# Designing an antibody Fv against a Bacteroidota cupin domain-containing protein

Target sequence: MNLSDIITVADKAVTAKNVLKATGTVTLLQIKKGGILNHHQSQTDAMLVLLSGKAVYEEAERTVVLTKIHDFVQIPAKVTHWVVGDEQSLLLLIQ

Starting Fv, numbered sequentially along each chain: VH: QVQLQQSGPGLVKPSGTLSLTCAVSGASITSDTRYSWVRQSPGRGLEWIGGIFYNGFTIYSPSLKSRVTMSVDQPKNQFSLHLTSVTAADTAVYYCARKYGGSEYWGQGTLVTVSS VL: DIQLTQSPSSLSVSVGDRVTITCRASQAIYDVIAWYQQKPGKAPKLLLYAADKLQSGVPSRFSGSGSGTDFTLTISSLQPEDFATYYCQHFGPNRFFGGGTKVEIK

A model of the two together, with the target as the first chain:
């Protein structure tokens, strides 16, 4: 998925779209090439956004390859997942 | 119906390179899964070799990563395994695998024998 | 690296028996484990994933449990078609297999 695709028709001077509802934390994450954010669970729903590089998000039922700037994945609470850097990547974790 | 069809030589000389190809039919190579190679040697169990994603990114088993490469050819709907510097210990049945539509699909298996 | 230790390595059992196979991970892996069945000359068949989730088309006599480091596969009442070798797999970034458990007729 890509953030540029969330707002496809903008007939107003300002358009706002909720992409996550949280009370939470925004974390900047750097993963080096071949680096692994090893398996764990988020306690709340989260969103992981690619700012640069390439990475792969996986869980038991899904694989999401993040290759373009603003690609993202929504992460349900309590689902075990991991992230691997294809190249050095900068990501934003919103939770 | 999704099918994985393996091809490649079943006999490889010591110190040579093992090369196998997995052709996918009934579905395209897609971004939503990894494409895997697994082997099984006589008297030993299953061994994961590694996986490749549609864009060419790879994750290799640490024990094999110095000798293994994988590739994907999206136009041909194929992915491939290369294992260099083989010895008798690499004699095994080799499998390719993927998930599609909630199911797991495996190739037919290829016995590769490393022998002079 | 995560290592998986399966036990026992083999079982001799009768049709109708309850069968329990264990898999121990060298470090905590939450629920990131899968179970496979393999018959001679065949590719492995996925039975369970995420420790306790039954793959579509797998009979309900197969069940899984555990989290962290200790996991079990249970066959509640063994059927003739269940004689096979069973493998656990860490289903994470690396996809390591356990050593296998051969279930044989007594």
């Amino acid at each position: 998925m890509n953030l540029s695709d969330i707002i496809t028709v903008a007939d107003k001077a300002v358009t706002a779209k909720n992409v996550l509802k949280a009370t939470g934390t925004v974390t900047l994450l750097q993963i080096k090439k071949g680096g692994i954010l090893n398996h764990h669970q988020s306690q709340t729903d989260a969103m992981l956004v690619l700012l640069s590089g390439k990475a792969v998000y996986e869980e038991a039922e899904r694989t999401v390859v993040l290759t373009k700037i603003h690609d993202f994945v929504q992460i349900p609470a309590k689902v075990t997942h991991w992230v691997v850097g294809d190249e050095q990547s900068l990501l934003l974790l919103i939770q | 119906q999704v099918q994985l069809q393996q091809s490649g030589p079943g006999l490889v000389k010591p110190s040579g390179t093992l090369s196998l190809t997995c052709a996918v039919s009934g579905a395209s190579i897609t971004s939503d899964t990894r494409y895997s190679w697994v082997r099984q040697s006589p008297g030993r169990g299953l061994e994961w070799i590694g996986g490749i994603f549609y864009n060419g990114f790879t994750i290799y088993s640490p024990s094999l990563k110095s000798r293994v490469t994988m590739s994907v050819d999206q136009p041909k709907n194929q992915f491939s395994l290369h294992l260099t510097s083989v010895t008798a210990a690499d004699t095994a049945v080799y499998y390719c695998a993927r998930k599609y539509g909630g199911s797991e699909y495996w190739g037919q298996g290829t016995l590769v024998t490393v022998s002079s | 690296d995560i290592q998986l230790t399966q036990s026992p390595s083999s079982l001799s059992v009768s049709v109708g028996d309850r069968v329990t196979i264990t898999c121990r991970a060298s470090q905590a892996i939450y629920d990131v484990i899968a179970w496979y069945q393999q018959k001679p000359g065949k590719a492995p068949k996925l039975l369970l994933y995420a420790a306790d989730k039954l793959q579509s088309g797998v009979p309900s006599r197969f069940s899984g449990s555990g989290s962290g480091t200790d996991f079990t596969l249970t066959i509640s009442s063994l059927q003739p078609e269940d004689f096979a070798t069973y493998y656990c797999q860490h289903f994470g970034p690396n996809r390591f297999f356990g050593g296998g458990t051969k279930v044989e007729i007594k």

Every structure and binding verdict here comes from computation rather than experiment.

## 1. Heavy N55Q + light Y30S + light P93V

Heavy N55 hydrogen-bonds to target D86, light Y30 lies against target H39, H40, Q41 and T80, and light P93 meets target I36 and W82. Does this mutant raise, lower or preserve binding?

Prediction: It roughly preserves it, and the starting design remains the template. Light V93 keeps proline's partners and light S30 hydrogen-bonds to T80. Heavy Q55 releases D86, but heavy Y54 picks it up, perhaps compensating.

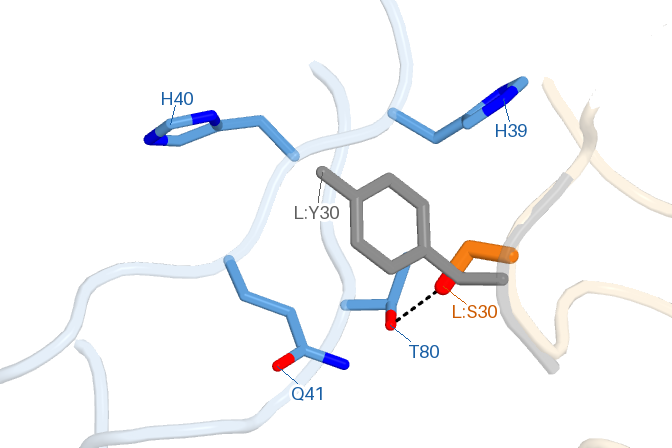
Light Y30S beside target H39, H40, Q41 and T80, with the old side chain gray, the new orange and the target blue. Here and below, any dashes link polar atoms that lie close in one sampled model; the discussion ignores those that don't recur across predictions.

## 2. Light F91Y + light P93A

Light F91 rests on target A60, and light P93 on target I36 and W82. How does this mutant stack up against the template?

Prediction: Ahead, so it becomes the template. Light Y91 adds W82 while A93 keeps only I36, and light Y49 gains a hydrogen bond to target E61. The smaller alanine may let the two rings meet.

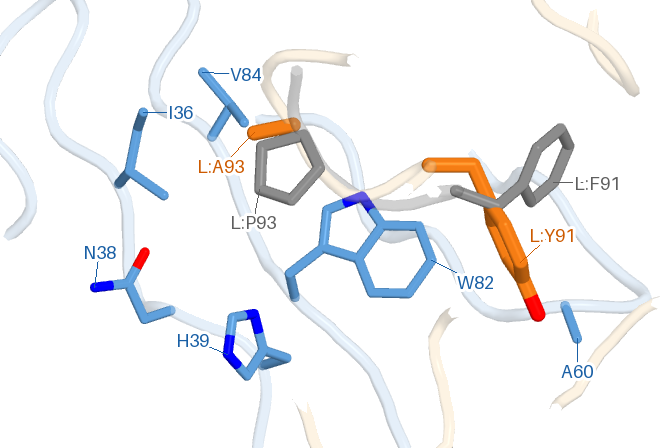
Light F91Y + P93A near target I36, A60 and W82.

## 3. Heavy Y54I + light A28L + light D31P

Heavy Y54 touches target V65, light A28's backbone hydrogen-bonds to target H39, and light D31 bonds to target T80. Is the change favourable for binding?

Prediction: No, unfavourable. None of the replacements holds a steady contact. Proline has no polar side chain for T80 and may distort the loop.

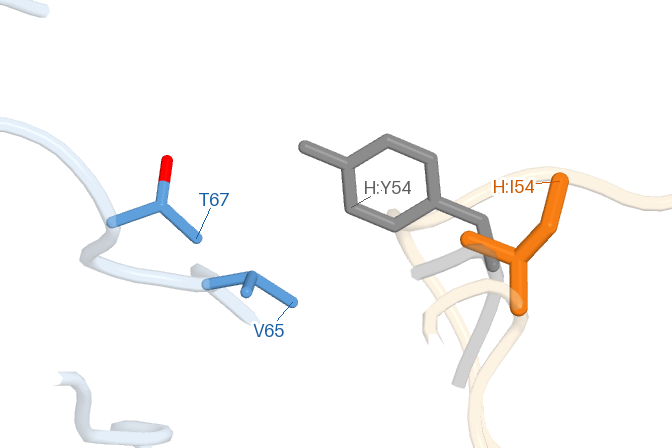
Heavy Y54I near target V65 and T67.

## 4. Heavy T33S + light Y30L

Heavy T33 grazes target T63, and light Y30 covers target H39, H40, Q41 and T80. Does binding rise, fall or hold?

Prediction: It roughly holds, and the template stays. Light L30 gives up only Q41, suggesting that a ring is unnecessary. Heavy S31 gains packing and a backbone hydrogen bond with target V65.

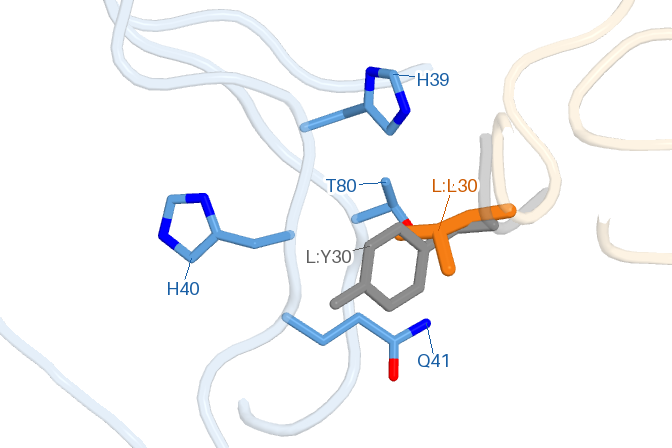
Light Y30L beside target H39, H40, Q41 and T80.

## 5. Heavy F57Y + light A50K + light A93I

Heavy F57 spans target V56, V84, G85 and D86, light A50 brushes target A60, and light A93 meets target I36. Where does this mutant stand against the template?

Prediction: Behind it. Both light mutations add packing, but heavy Y57 loses V56 and G85, and heavy I59 leaves V84. A hydroxyl may fit this valine-rich patch poorly.

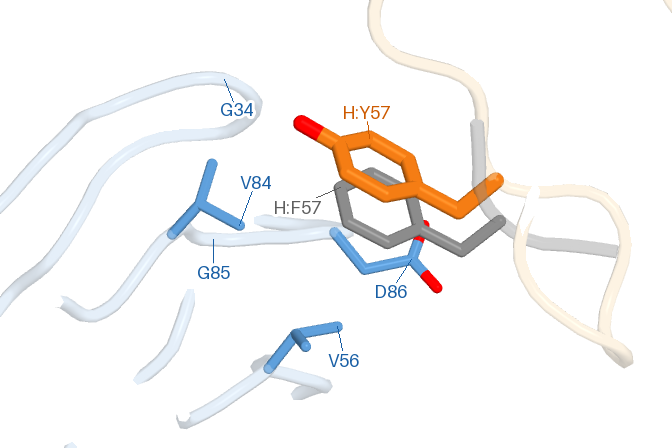
Heavy F57Y near target V56, V84, G85 and D86.

## 6. Heavy T33S + light Y30L + light N94F

This is mutant 4 with a further mutation at light N94, which only skims target I36. Is the combination favourable?

Prediction: Yes, and it becomes the template. Light F94 settles against I36. The other two mutations were neutral together, so the gain probably comes from covering that hydrophobic side chain.

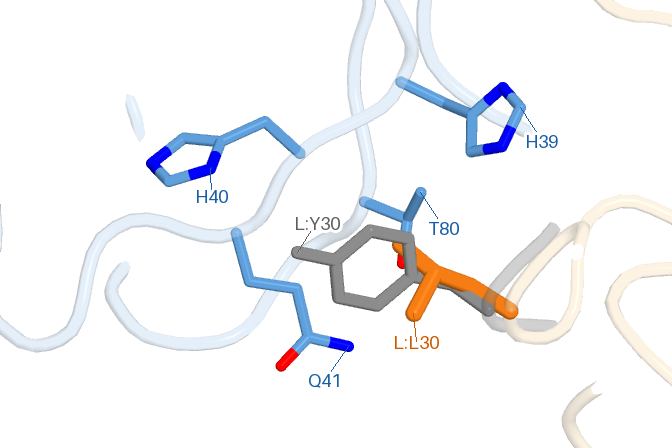
Light Y30L with target H39, H40, Q41 and T80.

## 7. Heavy Y54S + heavy K99H + light Y91F

Heavy Y54 contacts target V65 and hydrogen-bonds to target T67, heavy K99 bonds to target A60's backbone, and light Y91 meets target A60 and W82. Is binding raised, lowered or preserved?

Prediction: Lowered. Light F91 keeps both partners, but the shorter heavy S54 and H99 lose theirs, probably for lack of reach.

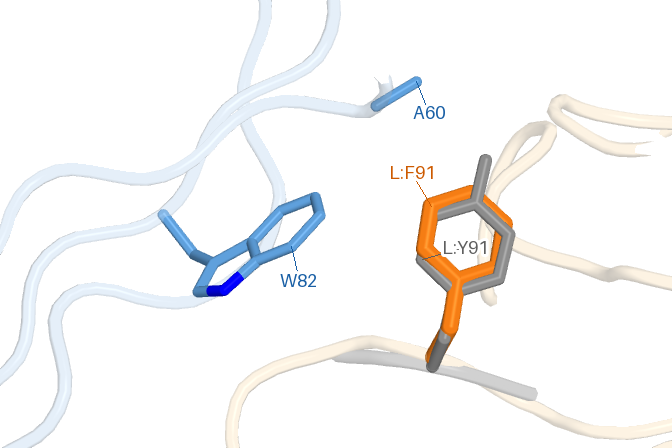
Light Y91F beside target A60 and W82.

## 8. Heavy N55T + light D31Y

Heavy N55 touches target T67 and hydrogen-bonds to target D86, while light D31 bonds to target T80. How does this mutant compare with the template?

Prediction: It falls behind. Heavy T55 keeps D86 but loses T67, and light Y31 merely grazes target Q41. A new bond from light L30's backbone to T80 apparently cannot compensate.

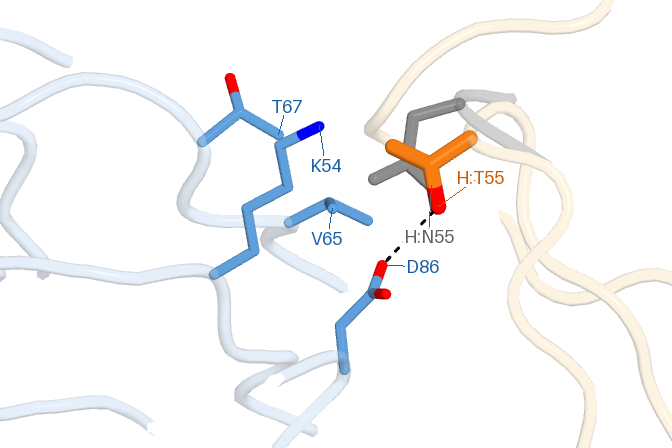
Heavy N55T near target T67 and D86.

## 9. Heavy S31M + heavy N55Y + heavy I59V

Heavy S31 packs and pairs backbones with target V65, heavy N55 engages target T67 and D86, and heavy I59 rests on target V84. Do these mutations favour binding?

Prediction: No, they are unfavourable. Heavy Y55 adds packing, but M31 loses the backbone bond and V59 scarcely reaches V84. Close fit to these valines seems to matter.

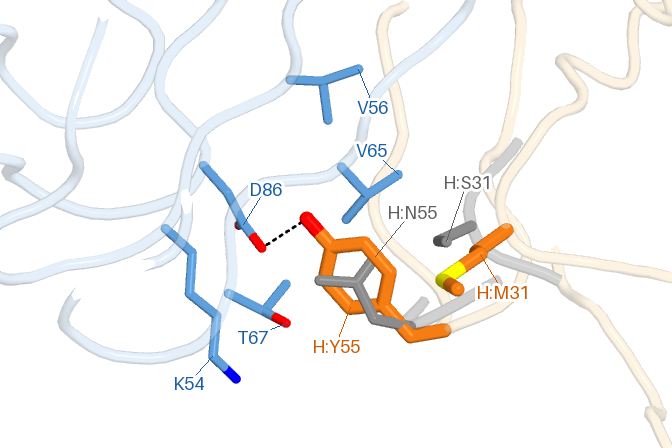
Heavy S31M + N55Y near target V65, T67 and D86.

## 10. Heavy R34W + heavy G102E + light I29V

Heavy R34 forms a salt bridge with target E58, heavy G102 skims target A60 and E61, and light I29 contacts target H39. Does binding strengthen, weaken or hold?

Prediction: It weakens sharply, and no reliable bound arrangement emerges. Removing a positive charge and adding a negative one near target glutamates is a plausible cause.

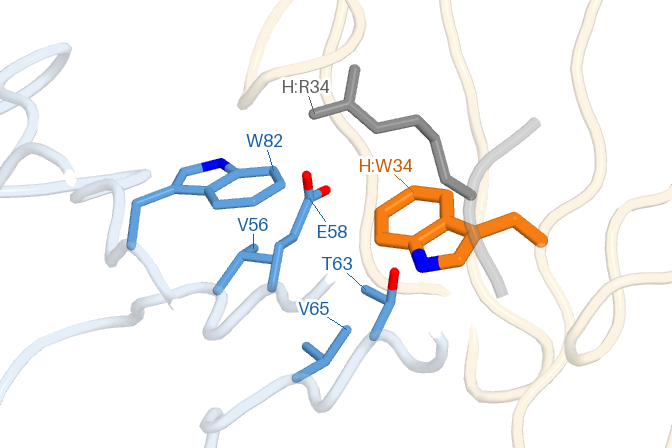
Heavy R34W near target E58, T63 and W82.

## 11. Heavy Y54L + light L30N

Heavy Y54 engages target V65 and T67, and light L30 covers target H39, H40 and T80. How does this mutant measure up?

Prediction: Far behind the template. Heavy L54 has no stable partner, and light N30 trades its packing for a hydrogen bond to H39's backbone. Losing packing in both chains probably outweighs that bond.

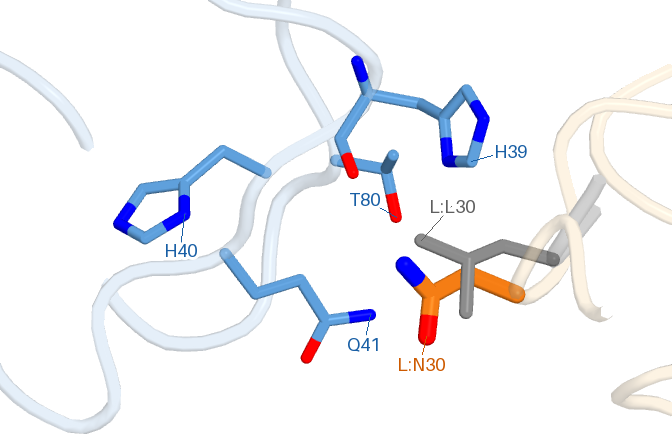
Light L30N beside target H39, H40 and T80.

## 12. Heavy G101Q + light I29D + light Y91G

Heavy G101 brushes target A60, E61 and R62, light I29 meets target H39, and light Y91 lies against target A60 and W82. Is this change favourable?

Prediction: No, strongly unfavourable. All three replacements only graze the target. Removing the light Y91 ring probably leaves a gap, though its share of the loss is unknown.

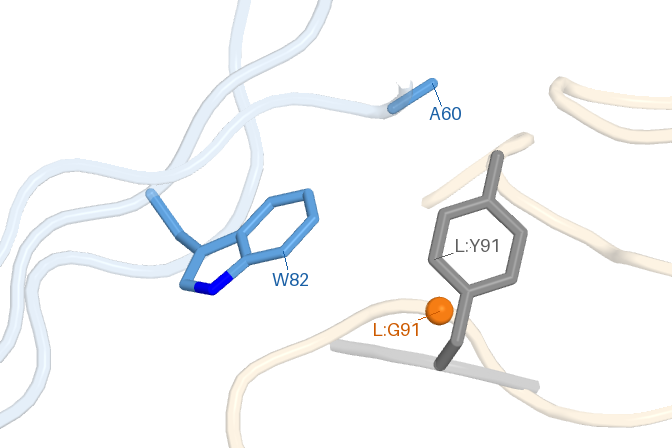
Light Y91G near target A60 and W82.

## 13. Heavy S31N + heavy F53W + heavy F57W

Heavy S31 pairs backbones with target V65, heavy F53 covers target V56, E58, T63 and V65, and heavy F57 spans target V56 and V84 through D86. Is binding raised, lowered or preserved?

Prediction: Lowered. The tryptophans hydrogen-bond to T63 and D86, but packing on V84 and G85 disappears, as does the backbone pairing. The larger rings may fit less snugly.

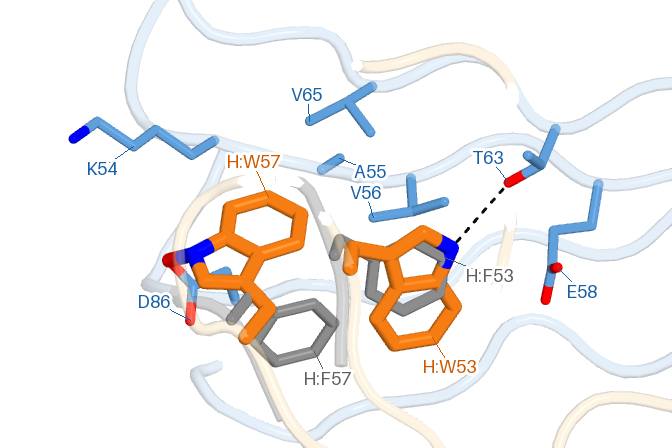
Heavy F53W + F57W near target V56, T63, V65 and D86.

## 14. Heavy F53H + heavy K99M

Heavy F53 sits on target V56, E58, T63 and V65, and heavy K99 hydrogen-bonds to target A60's backbone. How does this mutant stack up?

Prediction: Far behind. Heavy H53 retains only T63 and V65, and M99 lacks lysine's hydrogen-bonding amine. A smaller, more polar ring probably covers this patch poorly.

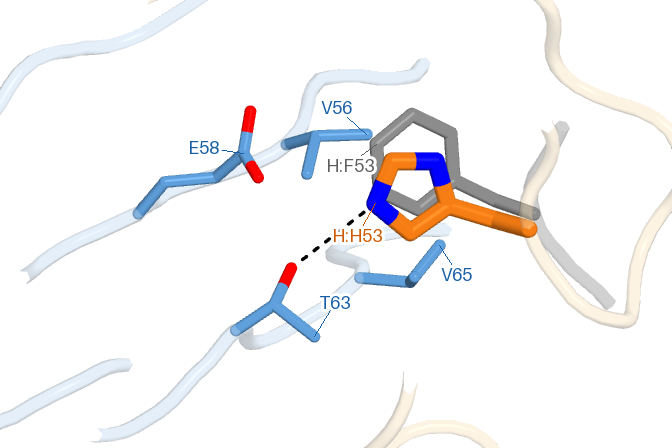
Heavy F53H beside target V56, E58, T63 and V65.

## 15. Heavy T30S + heavy G102A + light I29D

Heavy T30 has no steady partner, heavy G102 skims target A60 and E61, and light I29 rests on target H39. Is this combination favourable?

Prediction: Yes, and it becomes the template. Light D29 and light Y91's backbone both gain hydrogen bonds to H39, although light A28's bond to it and light R95's salt bridge with target E58 lapse. Aspartate may suit the histidine when the Y91 ring, absent in mutant 12, is present, but no mutation is isolated here.

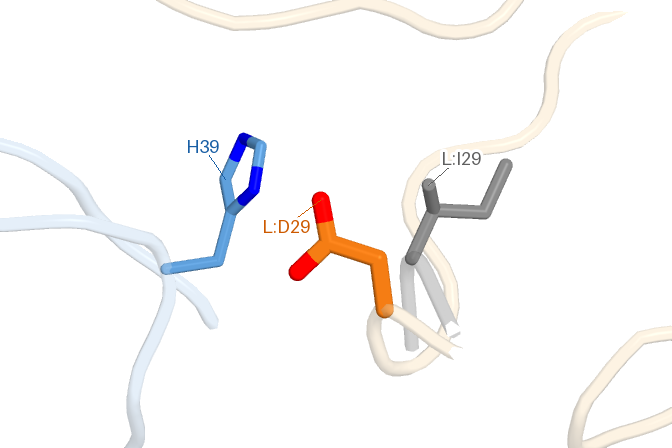
Light I29D beside target H39.

## 16. Heavy I59L + light V32L

Heavy I59 contacts target V84, and light V32 contacts target H39 and T80. Does binding rise, fall or hold?

Prediction: It falls. Light L32 adds target W82 and light R95's salt bridge returns, but heavy L59 hardly meets V84 and light Y91 loses its H39 bond. Those losses may matter more.

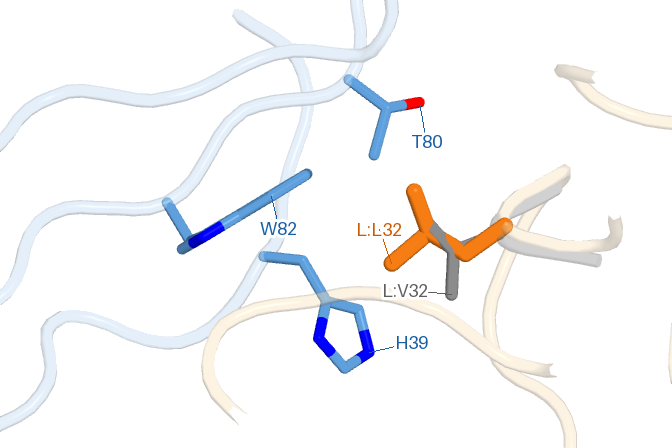
Light V32L near target H39, T80 and W82.

## 17. Heavy F53V + light Y91I + light G92L

Heavy F53 covers target V56, E58, T63 and V65, light Y91 engages target H39, A60 and W82, and light G92 brushes H39 and W82. Where does this mutant stand?

Prediction: Far behind, with no trustworthy model of the complex. Removing two well-packed rings is a likely cause, and light L92 may also crowd the loop.

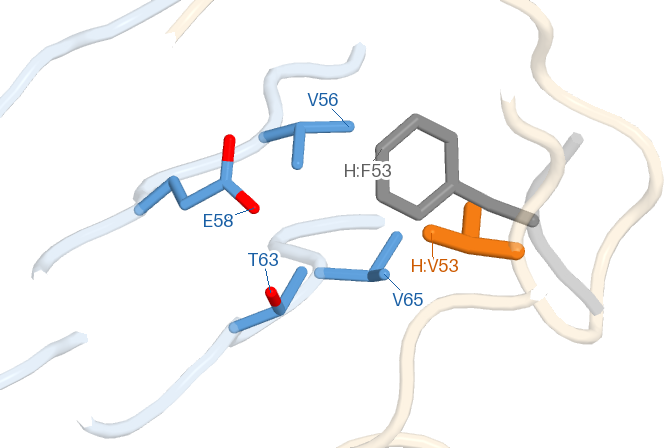
Heavy F53V near target V56, E58, T63 and V65.

## 18. Heavy Y100H + light I33V

Neither heavy Y100 nor light I33 steadily touches the target. Is changing them favourable?

Prediction: Neutral, so the template stays. The replacements also make no lasting contact, which probably explains the result.

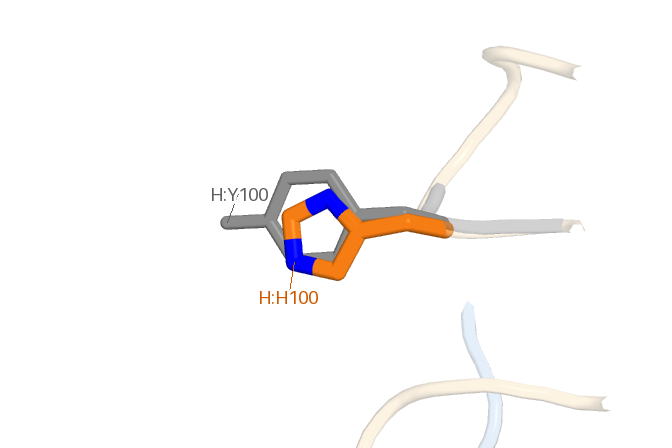
Heavy Y100H, with no target residue close enough to draw.

## What does this target want from a binder?

The best design is mutant 15, carrying heavy T30S + T33S + G102A and light I29D + Y30L + F91Y + P93A + N94F. It is predicted to bind far better than the start, with moderate confidence in the modelled interface.

Final sequence: VH: QVQLQQSGPGLVKPSGTLSLTCAVSGASISSDSRYSWVRQSPGRGLEWIGGIFYNGFTIYSPSLKSRVTMSVDQPKNQFSLHLTSVTAADTAVYYCARKYGASEYWGQGTLVTVSS VL: DIQLTQSPSSLSVSVGDRVTITCRASQADLDVIAWYQQKPGKAPKLLLYAADKLQSGVPSRFSGSGSGTDFTLTISSLQPEDFATYYCQHYGAFRFFGGGTKVEIK

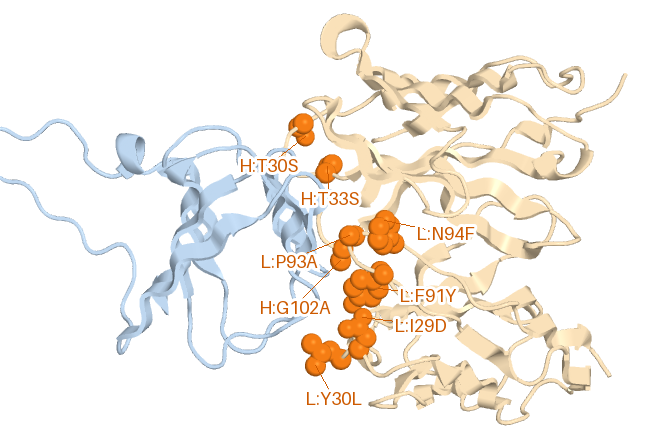
The final complex, with the target pale blue, the binder pale orange and changed side chains as orange spheres.

On the heavy chain, the predictions favour phenylalanines at 53 and 57, tyrosine at 54 and isoleucine at 59 over target V56, V65 and V84, with small S31 alongside. Heavy R34, N55 and K99 supply polar partners for target E58, D86 and the A60 backbone.

On the light chain, they favour D29, L30, D31 and V32 around target H39 and T80, Y49 at target E61, a ring at 91 against target A60 and W82, and A93 with F94 over target I36.

The predictions argue against resizing the heavy-chain rings, removing the ring at light 91, trading hydrophobic packing for hydrogen bonds, or losing positive charge near the target's glutamates. Because every mutant combines mutations, most single-position preferences remain inferences.